The target is a DUF370 domain-containing protein from Eubacteriales, possibly a single domain of it. The binder is an antibody Fv.

Target sequence: MYLYLGQSVVLPHREILAIFDLDNASWAYKTREFLERAEREGRSVWLTDDLPRSFILAGDGKSPPTVYLSSLSPSALVSRAERNSFE

Starting Fv: VH: QVQLVQSGAEMKKPGASVKVSCKASGYTGNYNQIHWVRQAPGQGLEWMGWINIIFGVTNYAQKFQDWVTMTRDTSINTAYMELRLRSDDTAVYYCARQVFRQGAYALLDWGQGTLVTVSS VL: DIQMTQSPSFLSASVGDRVTITCRASQGIGKALAWYQQKPGKAPKLLIYAASNLQRGVPSRFGGSGSGTEFTLTISSLQPEDFATYYCQQLGALTSTFGPGTKVEIK

The two are predicted to dock like this:
């Protein structure tokens, strides 16, 4: 099972640690600080030229995760997985 | 779709600083990764650094670590590059917008360039 | 910083020739390499992203290949408008680097 994150990026479901909604949460200080730290450490991947609607943590759970910033909402991500769609 | 418009040419003396602006238009979001690239007359492209507009996070080429400062003003979609000038810093300074396509970054949209001339 | 080299530094070719330009990175960068064309007095123009993908509007005679540390740009049949300088750029690390460029001249 694979999850499409946008921009032709597809990850195996087992690599997905968490999915966060950016539309319905304020960019709280802690969320902004977390995303800023990922950017400084070279762990963020920007899949959109606009403000992102979600971010996805990916990795093995032992190392700092990669942070994908996507234009897809969490519901859009889940809908694509349920349709078994790739790209 | 995205246009990057840079500030005009500058003439400076060694030891002065220059601050070049790069204004983005035709873009609805308030984030970009903006790269700064310079080119001395008759020479190749030299990467200076990037700034993430949303966070203000910067990364500079090792050569420029103590010489360049990149900032931004998100309220007017403008990035800035400030450089403490030496006599060999005459160049055209470009800004460029990073995009992500097919698993990698590239610089798609480029400003028109700003000539900075350093003369004693 | 990752060092980038290009070869040749310049080449002279005739219209219709096949041209190959090579770019090498000092460390592996996967496919995180872009190619640019620059004409005098103009900003660089993106040709190839992700090592092998043509940017929209770039003629199909341009092609890119490679991964890791070695990459090539190929022009299958050189046209008069292709006389320019070509640069590779690595975007696979926290900092980026341009190659020194390859000038393509008409013979």
């Amino acid at each position: 099972m694979y999850l499409y994150l946008g921009q032709s990026v597809v990850l195996p479901h087992r690599e997905i640690l968490a999915i966060f909604d950016l539309d319905n949460a304020s960019w709280a200080y802690k969320t902004r600080e977390f995303l800023e730290r990922a950017e400084r450490e070279g762990r963020s991947v920007w899949l959109t030229d606009d403000l992102p609607r979600s971010f996805i943590l990916a990795g093995d759970g032992k190392s700092p995760p990669t942070v994908y910033l996507s234009s897809l909402s969490p519901s859009a991500l889940v809908s694509r997985a349920e349709r078994n769609s790739f790209e | 779709q995205v246009q990057l418009v840079q500030s005009g040419a500058e003439m400076k003396k060694p030891g002065a600083s220059v601050k070049v602006s790069c204004k983005a238009s035709g873009y609805t979001g308030n984030y970009n990764q903006i790269h700064w690239v310079r080119q001395a007359p008759g020479q190749g492209l030299e990467w200076m650094g990037w700034i993430n507009i949303i966070f203000g996070v910067t990364n500079y080429a090792q050569k420029f670590q103590d010489w360049v400062t990149m900032t931004r003003d998100t309220s007017i979609n403008t990035a800035y590059m400030e450089l403490r000038l030496r006599s060999d810093d005459t160049a055209v300074y470009y800004c460029a917008r990073q995009v992500f396509r097919q698993g990698a970054y590239a610089l798609l949209d480029w400003g028109q360039g700003t000539l900075v001339t350093v003369s004693s | 910083d990752i060092q980038m080299t290009q070869s040749p530094s310049f080449l002279s070719a005739s219209v219709g020739d096949r041209v190959t330009i090579t770019c090498r990175a000092s460390q592996g960068i996967g496919k995180a390499l872009a190619w640019y064309q620059q004409k005098p007095g103009k900003a660089p123009k993106l040709l190839i992203y992700a090592a092998s993908n043509l940017q929209r509007g770039v003629p199909s005679r341009f092609g890119g290949s490679g991964s890791g540390t070695e990459f090539t740009l190929t022009i299958s049949s050189l046209q008069p408008e292709d006389f320019a300088t070509y640069y590779c750029q690595q975007l696979g690390a926290l900092t980026s680097t341009f190659g020194p460029g390859t000038k393509v001249e008409i013979k």

The site spans a helix bearing Arg32 and Glu39, strand residues including Trp46, and loops around Gln7, Trp27 and Asp49. Binder residues are marked VH or VL and numbered sequentially along each chain; unmarked residues are the target's. Every structure and outcome here is computed, not measured, reflecting how a prediction model rates each interface.

## Mutant 1

What follows from VH Y27T + Y31I + G103Y?

Result: The mutant scores below the starting design. Originally VH Tyr27 rests against Asp49, while VH Tyr31 and VH Gly103 only graze the target. No reliable pose emerges, so the loss cannot be traced to one mutation.

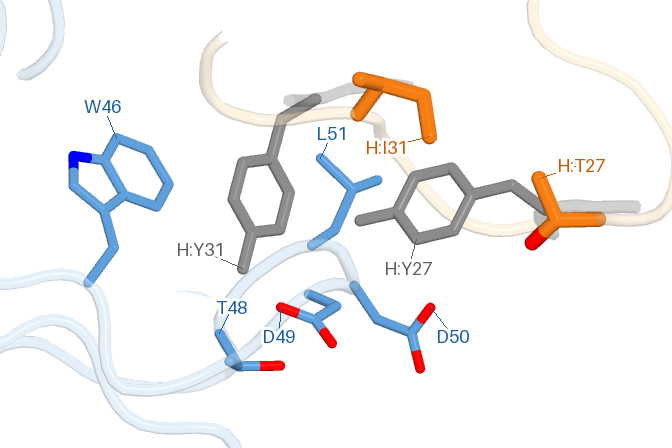
VH Y31I and Y27T are overlaid on the earlier pose near Trp46 and Asp49, with old side chains gray, new ones orange and target residues blue. Only one of the repeated predictions is pictured each time, with dashes for its possible hydrogen bonds; some don't hold up in repeat predictions, and the text doesn't count them.

## Mutant 2

How does VH F55L fare alone?

Result: It scores above the start and becomes the current lead. VH Phe55 lies against Trp27, Arg32, Leu35, Glu36, Glu39 and Trp46, and leucine keeps this packing except at Arg32. A smaller hydrophobic group apparently suits the patch too, though the contacts do not explain the gain.

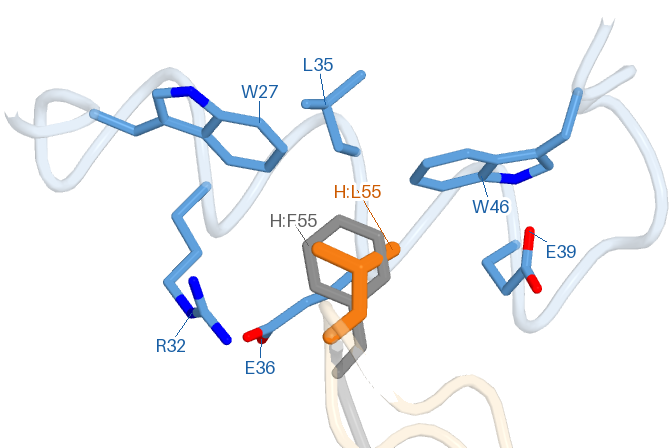
VH F55L is shown with Trp27, Arg32, Leu35 and Trp46.

## Mutant 3

What does VH R101W + G103N + Y105F do?

Result: The mutant scores far below the current lead. VH Gly103 loses its backbone hydrogen bond with Gln7, and VH Phe105 lacks the hydroxyl that bonded to the Trp46 backbone. VH Trp101, like the arginine, merely brushes Gln7. The lost bonds probably outweigh new packing of VL Leu94 on Glu41.

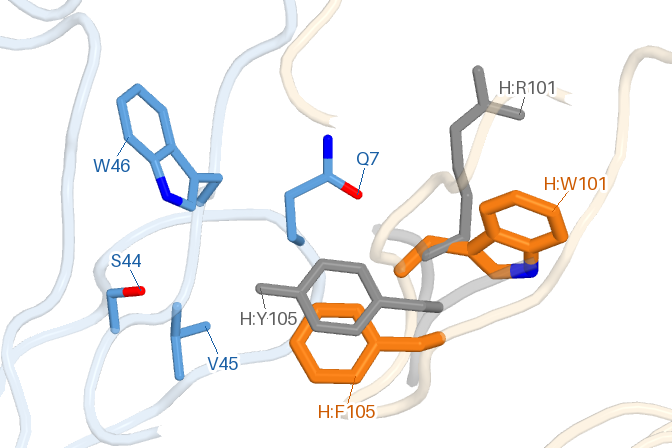
VH R101W and Y105F appear with Gln7, Ser44 and Trp46.

## Mutant 4

Where does VH N52R + F100Y land?

Result: Scoring above the current lead, it takes over. VH Arg52 replaces asparagine's hydrogen bond to Glu39 with a salt bridge and also lies against Trp46, a plausible fit for a long cation. VH Tyr100 keeps phenylalanine's contacts with Gln7, Val9, Val45 and Leu47. VH Tyr31 gains packing on Trp46 and Pro52, while VH Gln33 loses its bond to Glu39. The mutations share the credit.

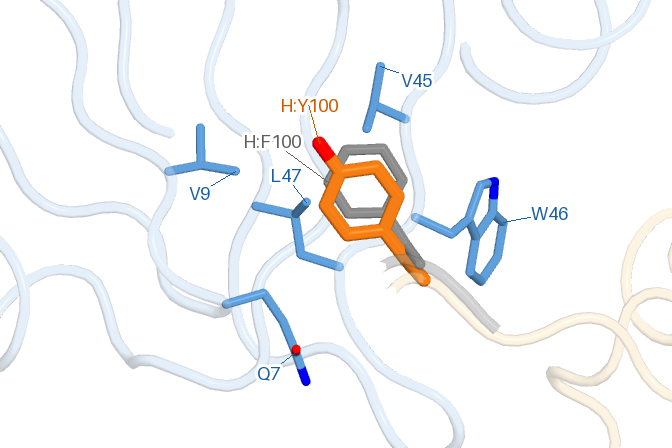
VH F100Y is drawn with Gln7, Val9, Val45 and Leu47.

## Mutant 5

What about VH I53M + L55F + Q102E?

Result: This combination scores above the current lead and is carried forward. The restored VH Phe55 adds packing on Arg32 and Trp46, VH Glu102 forms a hydrogen bond to Gln7 involving backbone, and VH Met53 makes no lasting contact. Since leucine won earlier, either the preference at VH 55 depends on its neighbours or the other mutations supply the gain.

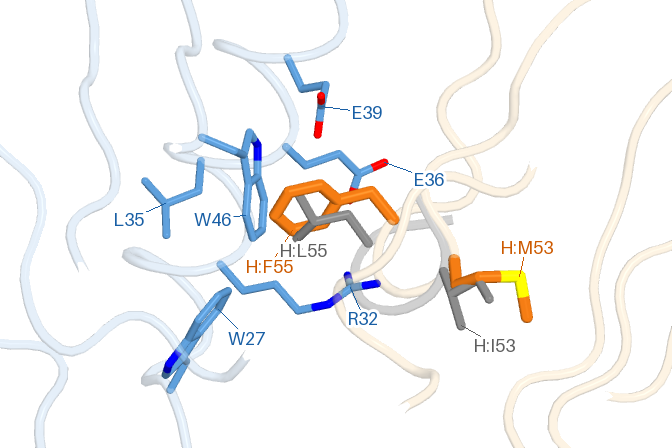
VH L55F and I53M are shown with Trp27, Arg32 and Trp46.

## Mutant 6

How does the site receive VH Y31R + Q33K + R52W + Y105K?

Result: The score falls far below the current lead's, with no dependable pose. In the lead, VH Tyr31 nestles among Trp27, Trp46, Asp50, Leu51 and Pro52. Replacing that ring with a charge, while removing the VH Arg52 salt bridge and VH Tyr105 hydroxyl, probably disturbs too much.

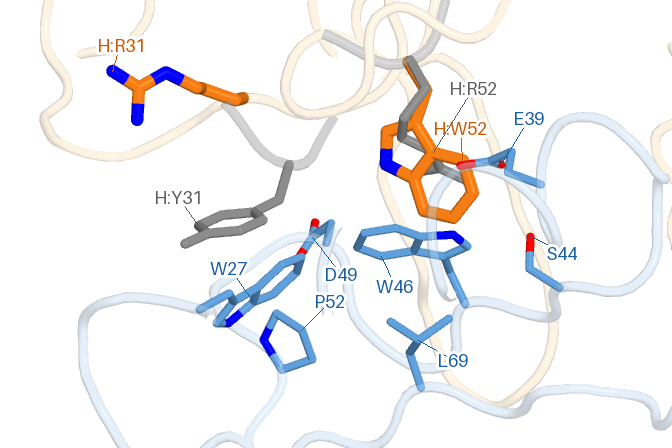
VH Y31R and R52W are overlaid on the earlier pose near Trp27, Glu39 and Trp46.

## Mutant 7

And VH Y31L + R52K + Y100F + Y105K?

Result: It scores far below the current lead, and the model cannot place it confidently. Lysine preserves the charge facing Glu39, and phenylalanine the ring beside Leu47. As in mutant 6, however, VH Tyr31 and VH Tyr105 are both gone, which makes them suspects.

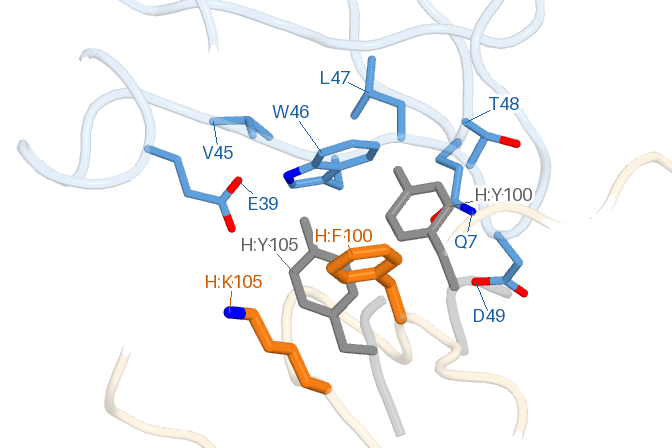
VH Y100F and Y105K appear with Gln7, Trp46 and Leu47.

## Mutant 8

What comes of VL K31N + N53Y + L91N + A93P?

Result: The mutant scores above the current lead and replaces it. None of the old residues holds a lasting contact, and of the new ones only VL Pro93 does, against Gly42. Proline may stiffen its loop beside this small residue. The heavy chain also adjusts: VH Gln33 regains Glu39, VH Tyr100 trades Gln7 for Val45, and VH Tyr105 moves its hydrogen bond from the Trp46 backbone to that of Ser44. No mutation is isolated.

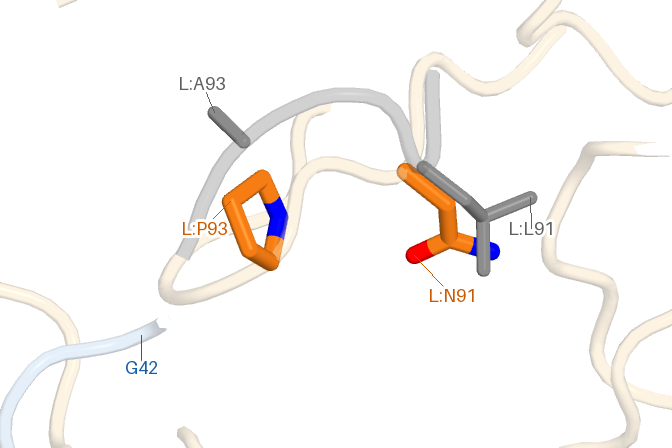
VL A93P and L91N are shown near Gly42, with the old binder laid onto the new pose.

## Mutant 9

What happens with VH T28P + F55D + Y100N + E102D?

Result: It scores far below the current lead and yields no trustworthy pose. Proline lacks the hydroxyl VH Thr28 offers Asp50, and asparagine is a poor match for Val9, Val45 and Leu47. VH Asp55 would bring negative charge toward Glu36 and Glu39. Any of these could contribute.

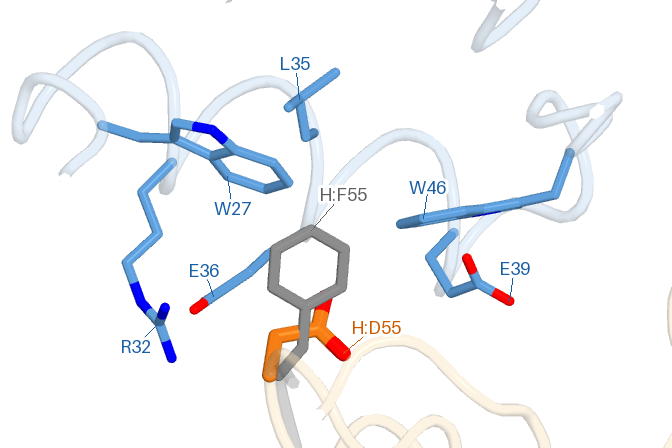
VH F55D is overlaid on the earlier pose near Trp27, Glu36 and Glu39.

## Mutant 10

How do VH I54Q + Y105F and VL P93R combine?

Result: Together they score below the current lead. VH Gln54 keeps its contacts with Trp27 and Arg32 and adds Trp46, while VL Arg93 reaches Val45 as well as Gly42. But VH Phe105 loses the bond to the Ser44 backbone, and VH Tyr31 slips off Trp27. The added packing seems not to compensate.

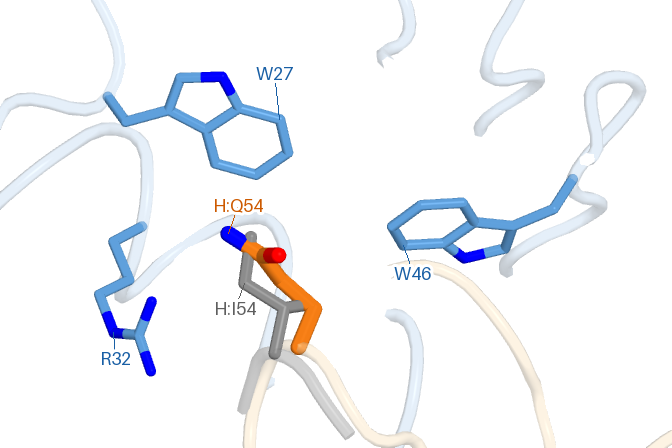
VH I54Q is drawn with Trp27, Arg32 and Trp46.

## Mutant 11

What is the effect of VH Q33W + Y100W and VL P93L + L94S?

Result: The mutant scores far below the current lead, without a settled pose. The tryptophans may crowd the places where VH Gln33 bonds to Glu39 and VH Tyr100 meets Val45. The VL residues resting on Glu41 and Gly42 change too, so the cause is uncertain.

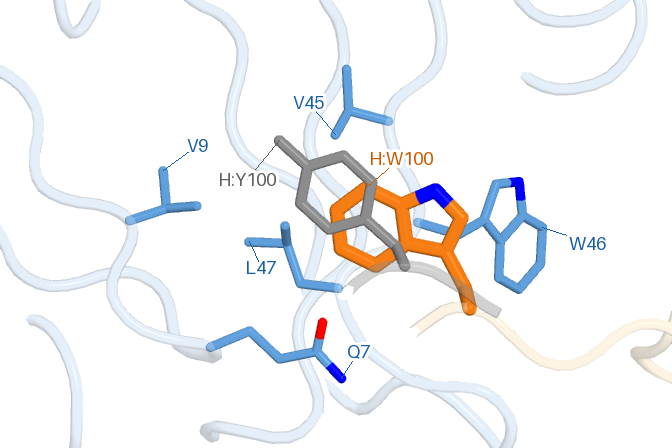
VH Y100W appears with Val9, Val45 and Leu47.

## Mutant 12

Where do VH R97Y + R101K and VL L94T rank?

Result: They score below the current lead. Both arginines lose their salt bridges to Asp49, even though lysine keeps the charge, and VL Thr94 leaves Glu41 and Gly42. VH Tyr100 gains contacts with Thr48 and Asp49, apparently too little to offset these losses.

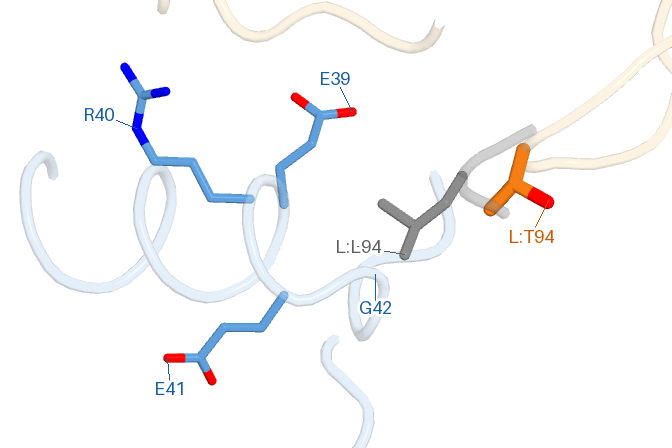
VL L94T is shown with Glu41 and Gly42.

## Mutant 13

What does VH T28N + N30R + L108D bring?

Result: It scores about level with the current lead, which stays. VH Asn28 gives up threonine's hydrogen bond to Asp50, while VH Asn32 gains one to the Asp49 backbone, perhaps an even trade. The other mutated positions have no lasting target contact before or after.

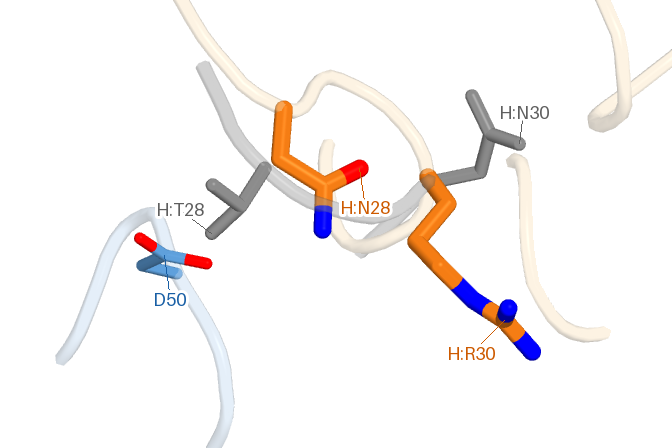
VH T28N and N30R are drawn near Asp50.

## Mutant 14

How does VH Y31N + F55Y + G103A perform?

Result: Its score is far below the current lead's. VH Asn31 bonds to the backbone of Thr48, Asp49 and Asp50, but abandons tyrosine's packing on Trp27, Leu51 and Pro52. VH Tyr55 also loses Trp27, and VH Ala103 stays clear of the target. New hydrogen bonds seem a poor substitute for that nonpolar contact.

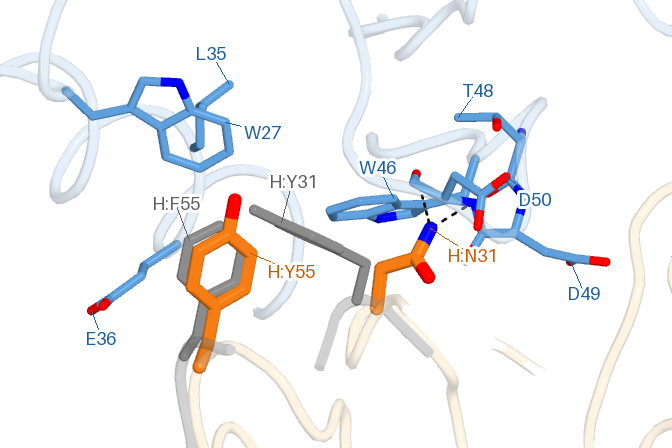
VH F55Y and Y31N appear with Trp27, Trp46 and Asp49.

## Mutant 15

What follows VH W50F + R52Y?

Result: The pair scores far below the current lead. VH Phe50 only grazes Glu39, which the larger tryptophan lay against. VH Tyr52 keeps its packing and hydrogen-bonds to Trp46, but cannot form a salt bridge with Glu39. VH Arg101 also loses its bridge to Asp49, so weaker charge pairing is a likely cause.

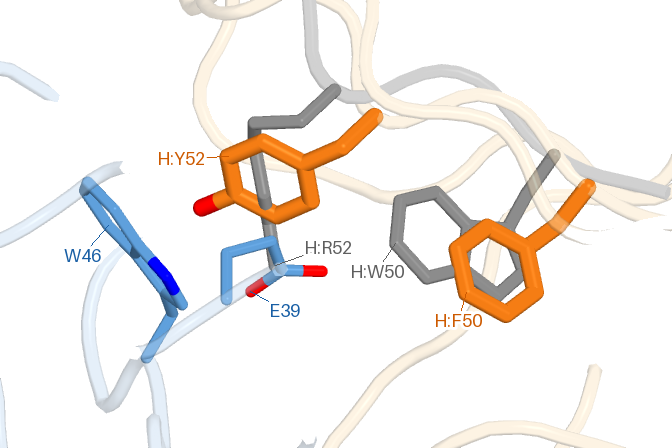
VH R52Y and W50F are shown with Glu39 and Trp46.

## Mutant 16

What about VH R52V + Y100V + R101T + Y105R?

Result: This mutant scores far below the current lead. VH Val52 and VH Thr101 forfeit the salt bridges to Glu39 and Asp49, and VH Val100 touches Trp46 instead of Val9, Val45 and Leu47. VH Arg105 preserves the Ser44 backbone bond, so the shortened side chains are likelier culprits.

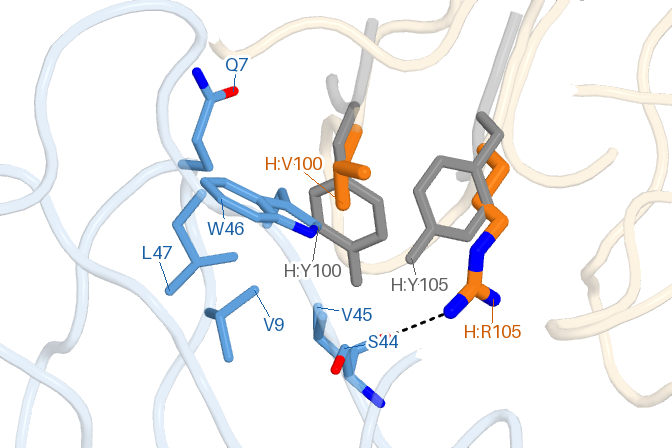
VH Y100V and Y105R are drawn with Val9, Ser44, Val45 and Leu47.

## What the target wants

Mutant 8 is best overall, scoring far above the start with a confidently predicted interface. It carries VH N52R + I53M + F100Y + Q102E and VL K31N + N53Y + L91N + A93P.

Final Fv: VH: QVQLVQSGAEMKKPGASVKVSCKASGYTGNYNQIHWVRQAPGQGLEWMGWIRMIFGVTNYAQKFQDWVTMTRDTSINTAYMELRLRSDDTAVYYCARQVYREGAYALLDWGQGTLVTVSS VL: DIQMTQSPSFLSASVGDRVTITCRASQGIGNALAWYQQKPGKAPKLLIYAASYLQRGVPSRFGGSGSGTEFTLTISSLQPEDFATYYCQQNGPLTSTFGPGTKVEIK

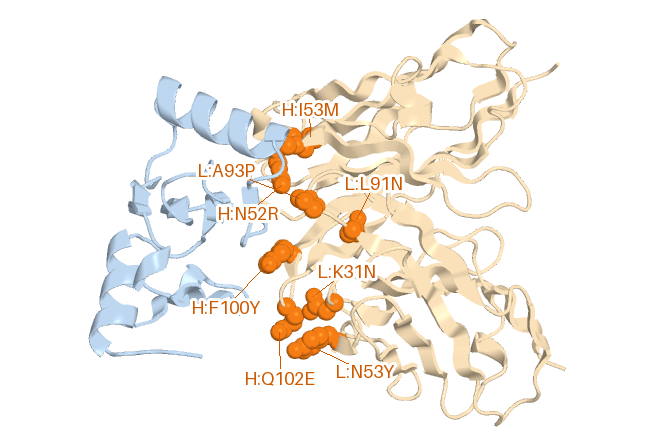
The final complex shows the target in pale blue, the binder in pale orange and side chains changed from the start as orange spheres.

Most mutations were tested in groups, so individual preferences are inferences. The predictions favor tyrosine at VH 31 against Trp27, Trp46 and Pro52, phenylalanine or leucine at VH 55 along the helix, and tyrosine or phenylalanine at VH 100 over Val9, Val45 and Leu47. They favor arginine at VH 52 for Glu39, supported by VH Gln33 and VH Trp50, and arginines at VH 97 and 101 for Asp49. VH Tyr105 supplies a hydrogen bond to the strand's backbone, while VL Pro93 and VL Leu94 cover the edge near Gly42.

For predicted binding, avoid acid at VH 55, small or polar replacements for the rings at VH 31 and 100, loss of the arginine salt bridges, and removal of the hydrogen-bond donor at VH 105.